The target is plasmid maintenance system killer protein from Alphaproteobacteria, possibly just one domain of it.

Target sequence: MLRSFKHKGLAELWETGKTGKVDAKLQSRILRRMDALDAAARPEDVNLPGFDFHALKGFDPTRYTMHVNGPWCITFAFEAGDAVAIDLENYH

Starting nanobody (VHH), numbered sequentially along the chain: QVQLQESGGGLVQAGGSLKLSCTASGLTSDIFVMGWFRQIARKKREFVASIRSFTGRTNYLDSVKGRFIISRDDAKNTLYLQMNSLKPEDTAVYYCAARGPGSGRDGPEYFNYWGQGTQVTVSS

The two are predicted to dock like this:
């Protein structure tokens, strides 16, 4: 499940289906990725085509990333089967 | 305007099979889950099966797992429930339902769109 968000726009998008805090062109791709993440039992369950899922080095607890589009990625950690500290980051 | 219409209900003998259909119109890209619920008289509406739009992942009520198969034809916007090895306890009104994004899983309180229901009666 999606338990907590660092990014307010992602939280709004997840709860309502829209937000003014995220570029409209990214919202559908973000929603697809968040839906997959909500269904995941473990981080590796979102290792899907086009997501470029991988672990980020240097974090404790481990953080993971999924590519959205261009420089934009969704980052998160996993705690007791839930996705936590979900953020939208620019990795340019 | 999302609209859901069930069909395929009826009377069937125990051990028999029945396939329910749910034709959807007005679906938007923010519909994330479709599913089937059932209501036995004077009881709460019960989750039966769900399918996630983007991953195709399915979930089932334990008592129907292995007997019921949910599937979807995206080209026709139609949801199916193949019901095999039917038992008298499966007798209920079956509802098609859909939800968008948000917290929660497969509880009926999380579903925003509902069909009118179709009766399934399983005789001994």
């Amino acid at each position: 499940m999606l338990r907590s968000f660092k990014h307010k726009g992602l939280a709004e998008l997840w709860e309502t289906g829209k937000t003014g805090k995220v570029d409209a062109k990214l919202q559908s791709r973000i929603l697809r990725r968040m839906d997959a993440l909500d269904a995941a039992a473990r981080p590796e369950d979102v290792n899907l085509p086009g997501f470029d899922f991988h672990a980020l080095k240097g974090f404790d607890p481990t953080r993971y990333t999924m590519h959205v589009n261009g420089p934009w990625c969704i980052t998160f950690a996993f705690e007791a089967g839930d996705a936590v500290a979900i953020d939208l980051e620019n990795y340019h | 305007q999302v609209q859901l219409q069930e069909s395929g209900g009826g009377l069937v003998q125990a051990g028999g099979s029945l396939k329910l259909s749910c034709t959807a119109s007005g679906l938007t890209s923010d519909i994330f889950v479709m599913g089937w619920f059932r209501q036995i008289a004077r009881k709460k509406r019960e989750f039966v099966a769900s399918i996630r739009s983007f991953t195709g992942r399915t979930n089932y009520l334990d008592s129907v797992k292995g007997r019921f198969i949910i599937s979807r034809d995206d080209a026709k916007n139609t949801l199916y429930l193949q019901m095999n090895s039917l038992k008298p306890e499966d007798t209920a009104v079956y509802y098609c339902a859909a939800r968008g994004p948000g917290s929660g899983r497969d509880g009926p309180e999380y579903f925003n769109y509902w069909g009118q229901g179709t009766q399934v009666t399983v005789s001994s």

All structures here are modeled rather than measured, so read every effect on binding as a prediction.

## Variant 1: positions 52 and 54

Here's my read on R to W at position 52 plus F to L at position 54, both in the binder's CDR2: probably a loss in affinity. The first mutation trades a positive charge for a bulky ring, and the second trades a ring for a branched chain. Neither this variant nor the starting design docks convincingly, so contacts can't explain the drop. The starting design remains the current lead.

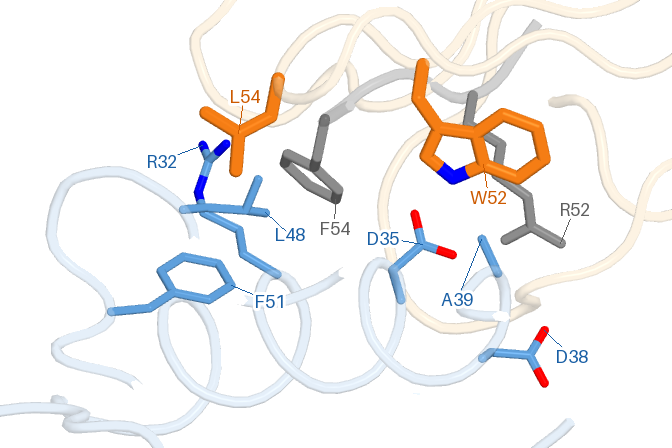
Positions 52 (R to W) and 54 (F to L) with target R32, D35, D38 and A39, showing old side chains in gray, new ones in orange and target residues in blue. The close-ups each come from a single predicted structure, whose polar contacts are dashed; some don't hold up in repeat predictions, and the text doesn't count them.

## Variant 2: positions 33, 57 and 103

Here three mutations are examined: V to A at position 33 (CDR1), R to H at position 57 (CDR2) and S to P at position 103 (CDR3). Predicted binding is greatly enhanced.

A well-defined pose appears. Binder H57 rests against target A39, and P103 sits on target W14 and E15, while A33 makes no lasting contact. Proline stiffens a loop and fits nicely against aromatic rings, which may help beside W14, but I can't credit any one mutation. All three carry forward as the current lead.

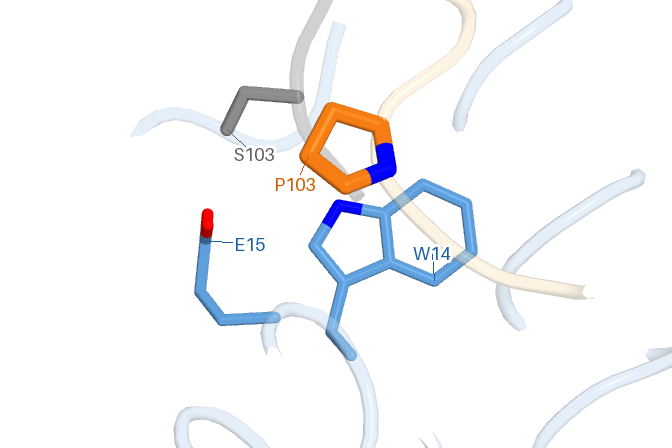
S to P at position 103, with target W14 and E15.

## Variant 3: position 32

If I had to sum up the prediction for F to L at position 32 in a word, it'd be neutral.

Binder F32, in CDR1, lies across target L31, R32 and D35. The smaller leucine keeps D35 and picks up W14 in place of L31 and R32. CDR3 contacts shift too: P101 meets target G17 and G102 forms a backbone-to-backbone hydrogen bond with W14, but P103 leaves W14 and E15. The gains and losses seem to cancel, and the current lead keeps F32.

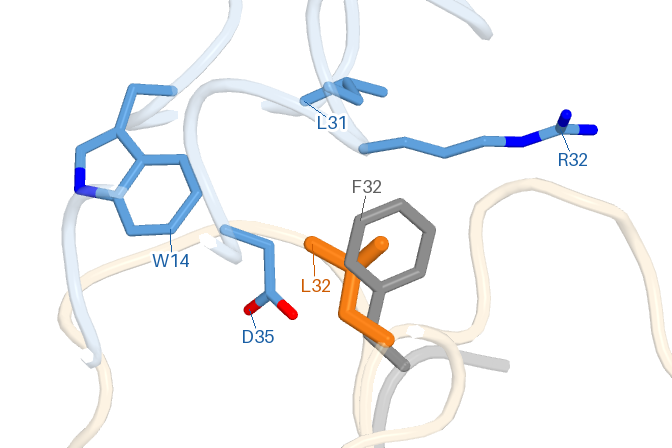
F to L at position 32, with target W14, L31, R32 and D35.

## Variant 4: position 54

For F to Y at position 54, predicted binding heads downward. Binder F54 leans on target R32, as aromatic rings often do with arginine, and tyrosine does the same. The contacts therefore don't account for the loss. Perhaps the added hydroxyl gives up water without finding a good partner. F54 stays.

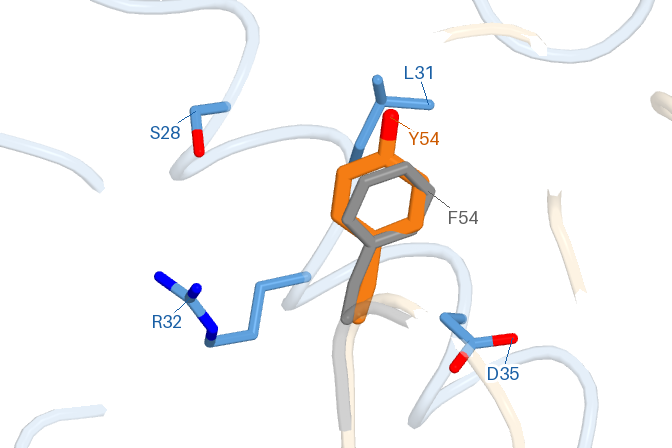
F to Y at position 54, with the old binder laid onto the new pose near target S28, L31, R32 and D35.

## Variant 5: positions 32 and 102

My read on F to S at position 32 with G to A at position 102 is probably a large loss in affinity.

In the current lead, F32 covers target L31, R32 and D35, while G102 in CDR3 only grazes target W14. The variant has no reliable pose. Serine offers little nonpolar surface to replace the ring, and alanine may restrict a backbone that needs glycine's freedom. Either could be responsible, and neither is kept.

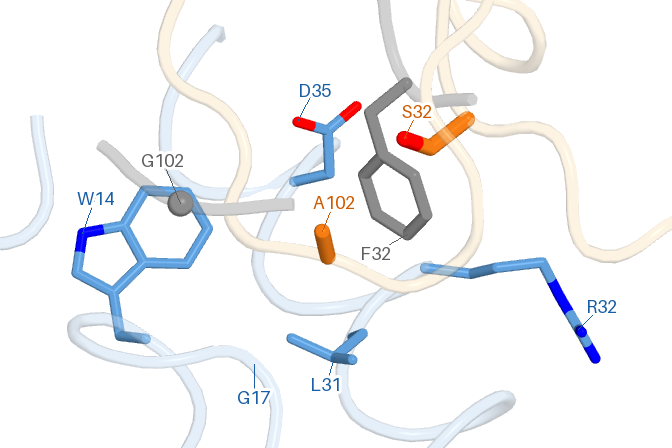
F to S at position 32 and G to A at position 102, with target W14, L31, R32 and D35.

## Variant 6: positions 32 and 102

Here we look at F to I at position 32 and G to I at position 102. Modeled binding is sharply diminished, and the pose becomes uncertain.

Isoleucine is hydrophobic like the tolerated leucine, but it branches nearer the backbone and may fit poorly against target L31, R32 and D35. At 102, it adds bulk right beside target W14. The two effects can't be separated, and the current lead stands.

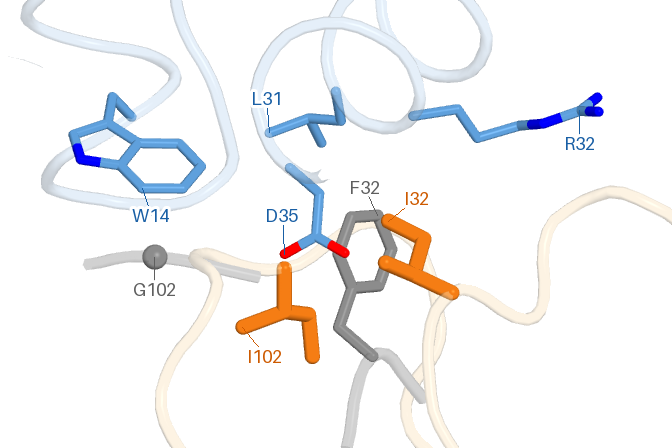
F to I at position 32 and G to I at position 102, with target W14, L31, R32 and D35.

## Variant 7: positions 54, 55 and 101

Take F to W at position 54, T to V at position 55 and P to M at position 101 together, and my one-word prediction is worse.

The original residues touch target R32, A36 and L31, respectively, whereas the variant finds no dependable placement. Tryptophan enlarges the ring, valine removes a hydroxyl and methionine loosens CDR3. All are fairly greasy, so hydrophobicity alone doesn't seem to be enough here. None is carried forward.

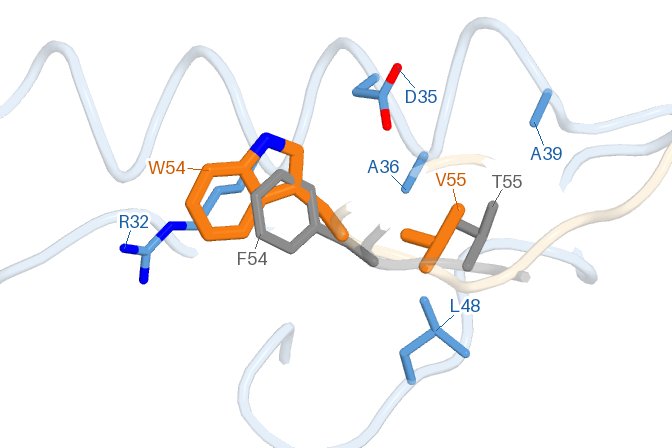
F to W at position 54 and T to V at position 55, with target R32, D35, A36 and A39.

## Variant 8: positions 32 and 52

With F to I at position 32 and R to K at position 52, the predicted direction for binding is steeply downward.

Binder R52 forms salt bridges with target D35 and D38, hydrogen-bonds to the D35 backbone and lies against A39. Lysine keeps the charge but lacks the flat guanidinium group that can engage several partners at once. No clear pose survives, although losing the F32 ring could also explain that. The current lead is unchanged.

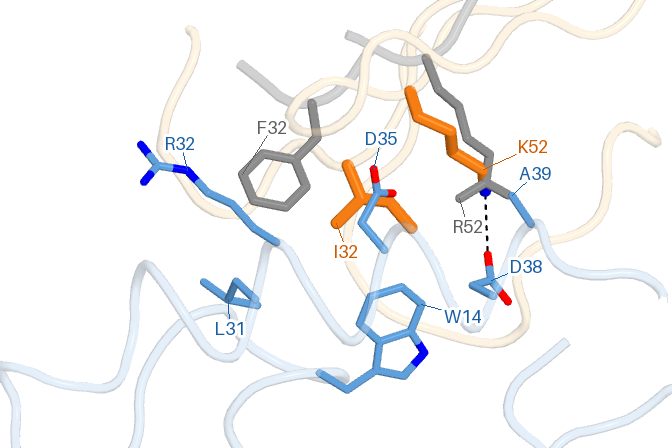
R to K at position 52 and F to I at position 32, with target L31, R32, D35, D38 and A39.

## Variant 9: position 57

Here's how I read H to F at position 57: probably no real difference in affinity. Both rings rest on target A39, which suggests that this contact doesn't need histidine's nitrogens. Elsewhere, binder P101 loses touch with target L31 and P103 with E15, at no evident net cost. The current lead keeps H57.

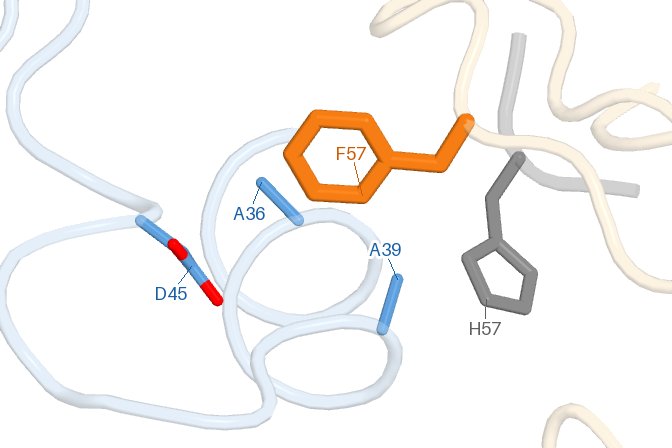
H to F at position 57, with target A36, A39 and D45.

## Variant 10: position 101

Here P to L at position 101 is examined. Binding is predicted to be greatly diminished by it.

Binder P101 nestles against target L31, and with leucine the complex no longer models convincingly. Since leucine is a natural hydrophobic partner for L31, I infer that proline's compact shape or its hold on the CDR3 backbone matters. This mutation alone is enough to do the damage, and P101 stays.

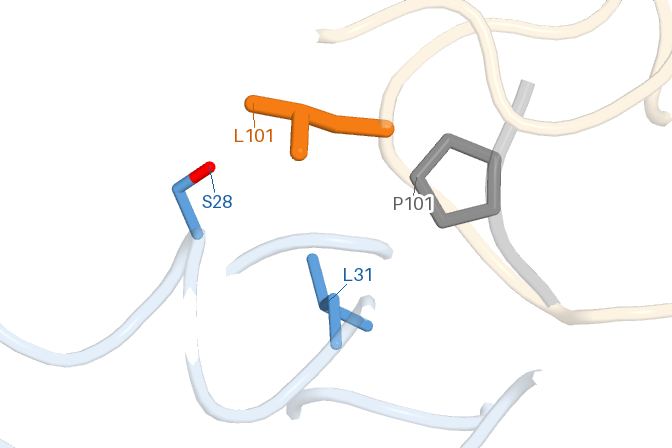
P to L at position 101, with target S28 and L31.

## Variant 11: positions 32, 102 and 105

Summing up F to I at position 32, G to F at position 102 and R to H at position 105, the prediction is far worse.

In the current lead, F32 spans target L31, R32 and D35, while G102 and R105 in CDR3 just brush W14 and E15, respectively. The variant lacks a trustworthy pose. A ring at 102 may crowd W14, and histidine largely removes the charge at 105, but position 32 is again a suspect. All three are dropped.

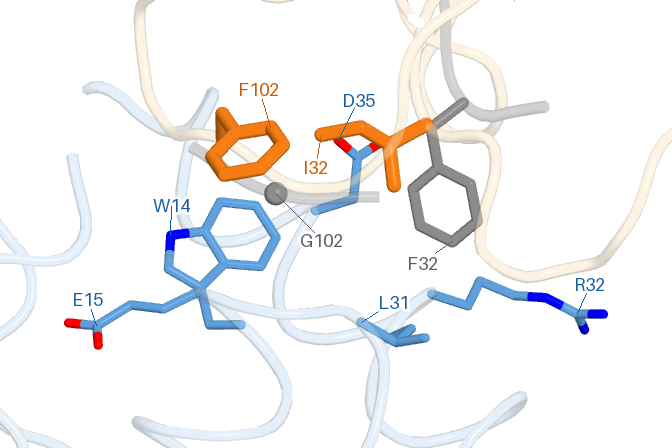
F to I at position 32 and G to F at position 102, with target W14, E15, L31, R32 and D35.

## Variant 12: positions 52, 54 and 102

For R to W at position 52, F to I at position 54 and G to D at position 102, modeled binding goes far downward.

Tryptophan can't reproduce R52's salt bridges with target D35 and D38, and isoleucine has no flat face to offer target R32. Aspartate adds a negative charge by target W14, whose neighbor E15 is also acidic. Any of these might explain why the docking becomes unreliable. The current lead holds.

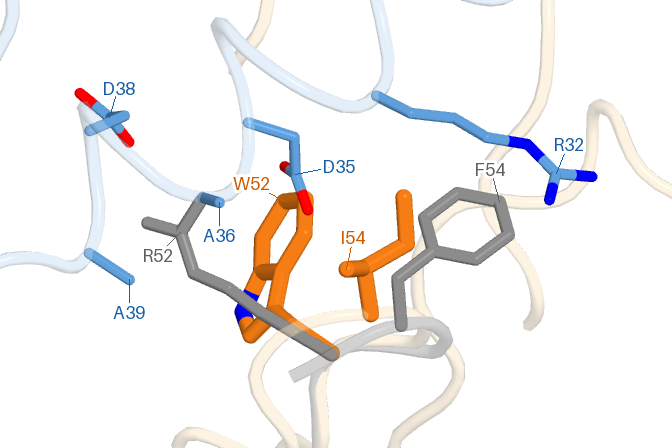
R to W at position 52 and F to I at position 54, with the variant laid onto the earlier design's pose near target R32, D35, D38 and A39.

## Variant 13: positions 107 and 111

My take on G to S at position 107 plus F to Y at position 111 is probably a gain in affinity.

Neither CDR3 position touches the target consistently, before or after, so direct contacts don't explain it. Serine narrows the backbone's options and both mutations add a hydroxyl, which might steady the loop. I can't say which matters, and both go into the new current lead.

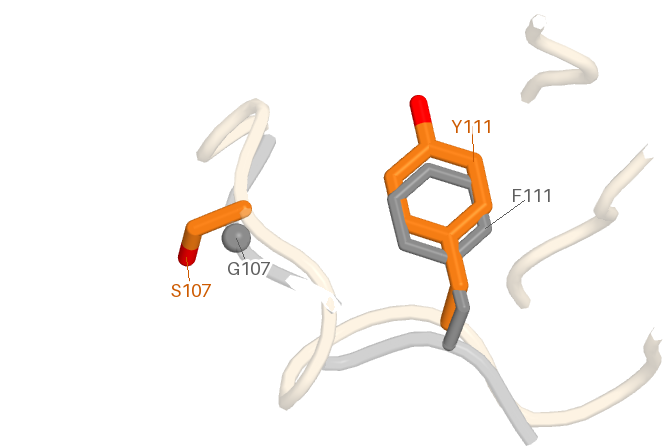
G to S at position 107 and F to Y at position 111, with no target residue close enough to draw.

## Variant 14: positions 32, 54 and 101

Now consider F to N at position 32, F to E at position 54 and P to A at position 101. Predicted binding is severely diminished.

The two rings and the proline together cover target L31, R32 and D35, and without them no stable placement emerges. Glutamate could in principle pair with target R32, but any such benefit fails to rescue this combination. Lost nonpolar packing is a plausible cause. The current lead stays as it is.

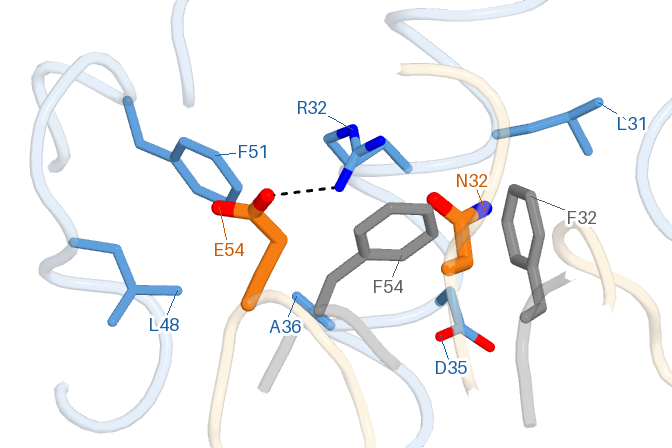
F to N at position 32 and F to E at position 54, with target L31, R32, D35 and A36.

## Variant 15: positions 32 and 102

If I had to sum up F to I at position 32 with G to N at position 102, it'd be much worse in the model.

F32's packing on target L31, R32 and D35 and G102's light touch on W14 give way to an uncertain pose. Asparagine can adopt some of glycine's unusual backbone angles, yet the variant fares poorly, like the earlier ones with I32. Blame could lie at either position, and neither mutation is kept.

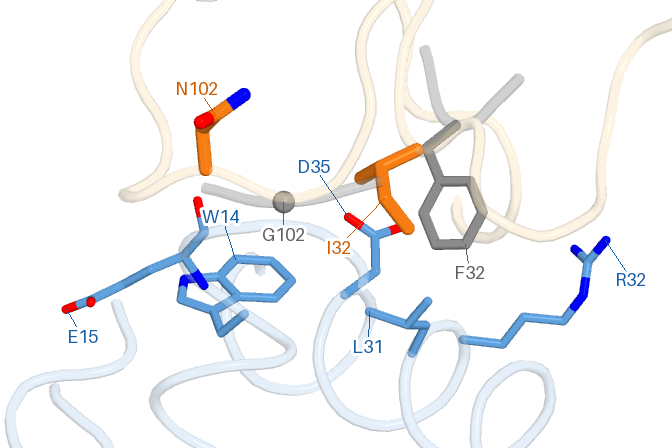
F to I at position 32 and G to N at position 102, with target W14, E15, L31, R32 and D35.

## Variant 16: position 105

The summary for R to L at position 105 is that predicted binding goes strongly upward.

In the current lead, binder R105 no longer has a consistent target contact, and leucine makes none either. The gain belongs to this mutation, but contacts don't reveal why. Replacing a long, charged side chain with a nonpolar one may help CDR3 settle into its binding shape. L105 is carried forward.

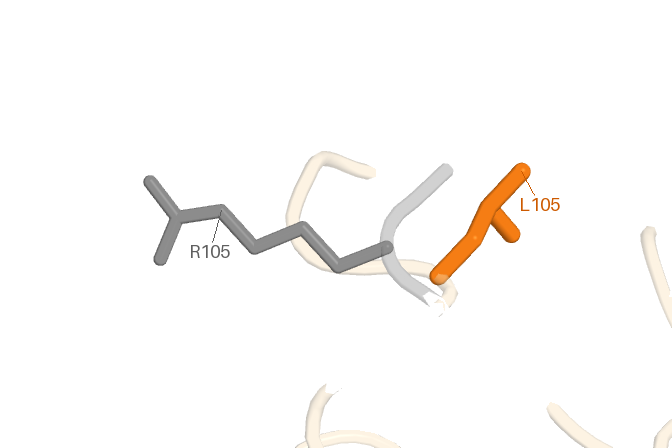
R to L at position 105, with no target residue close enough to draw.

## The overall best design

Variant 16 comes out on top, with a confidently modeled interface and far better predicted binding than the start. It carries A33, H57, P103, L105, S107 and Y111.

Final sequence: QVQLQESGGGLVQAGGSLKLSCTASGLTSDIFAMGWFRQIARKKREFVASIRSFTGHTNYLDSVKGRFIISRDDAKNTLYLQMNSLKPEDTAVYYCAARGPGPGLDSPEYYNYWGQGTQVTVSS

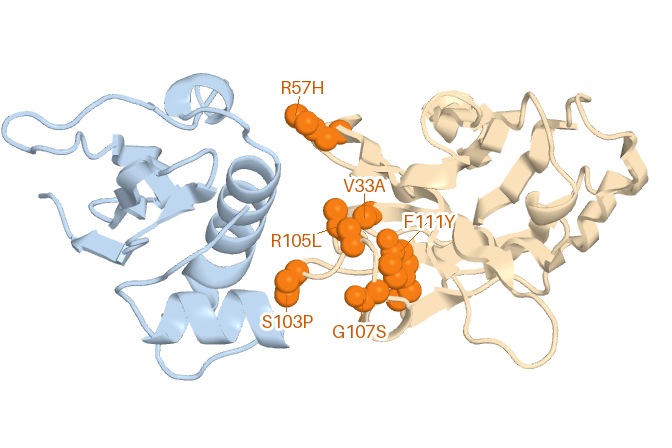
The final complex, with the target in pale blue, the binder in pale orange and side chains that differ from the start as orange spheres.

## What this target wants

The predictions favor a binder that covers two helical patches on the target: W14 and E15, and the stretch from L31 to A39.

On the longer stretch, they favor binder R52 pairing with the acidic D35 and D38, surrounded by close packing. F32 lies on target L31, R32 and D35, with leucine a tolerated substitute. F54 meets target R32, where even tyrosine does worse, and T55 sits on A36. Position 57 accepts either histidine or phenylalanine against A39.

In CDR3, the models favor P101 on target L31, P103 on W14 and E15, and Y110 hydrogen-bonding to E15. They also favor L105 and the S107/Y111 pair, which seem to act indirectly.

The clearest things to avoid are leucine at 101 and tyrosine at 54, each predicted to hurt on its own. I'd also be wary of isoleucine or small polar residues at 32, and of replacing R52 or G102. Every such variant is predicted to bind worse, though those mutations only appear in combinations.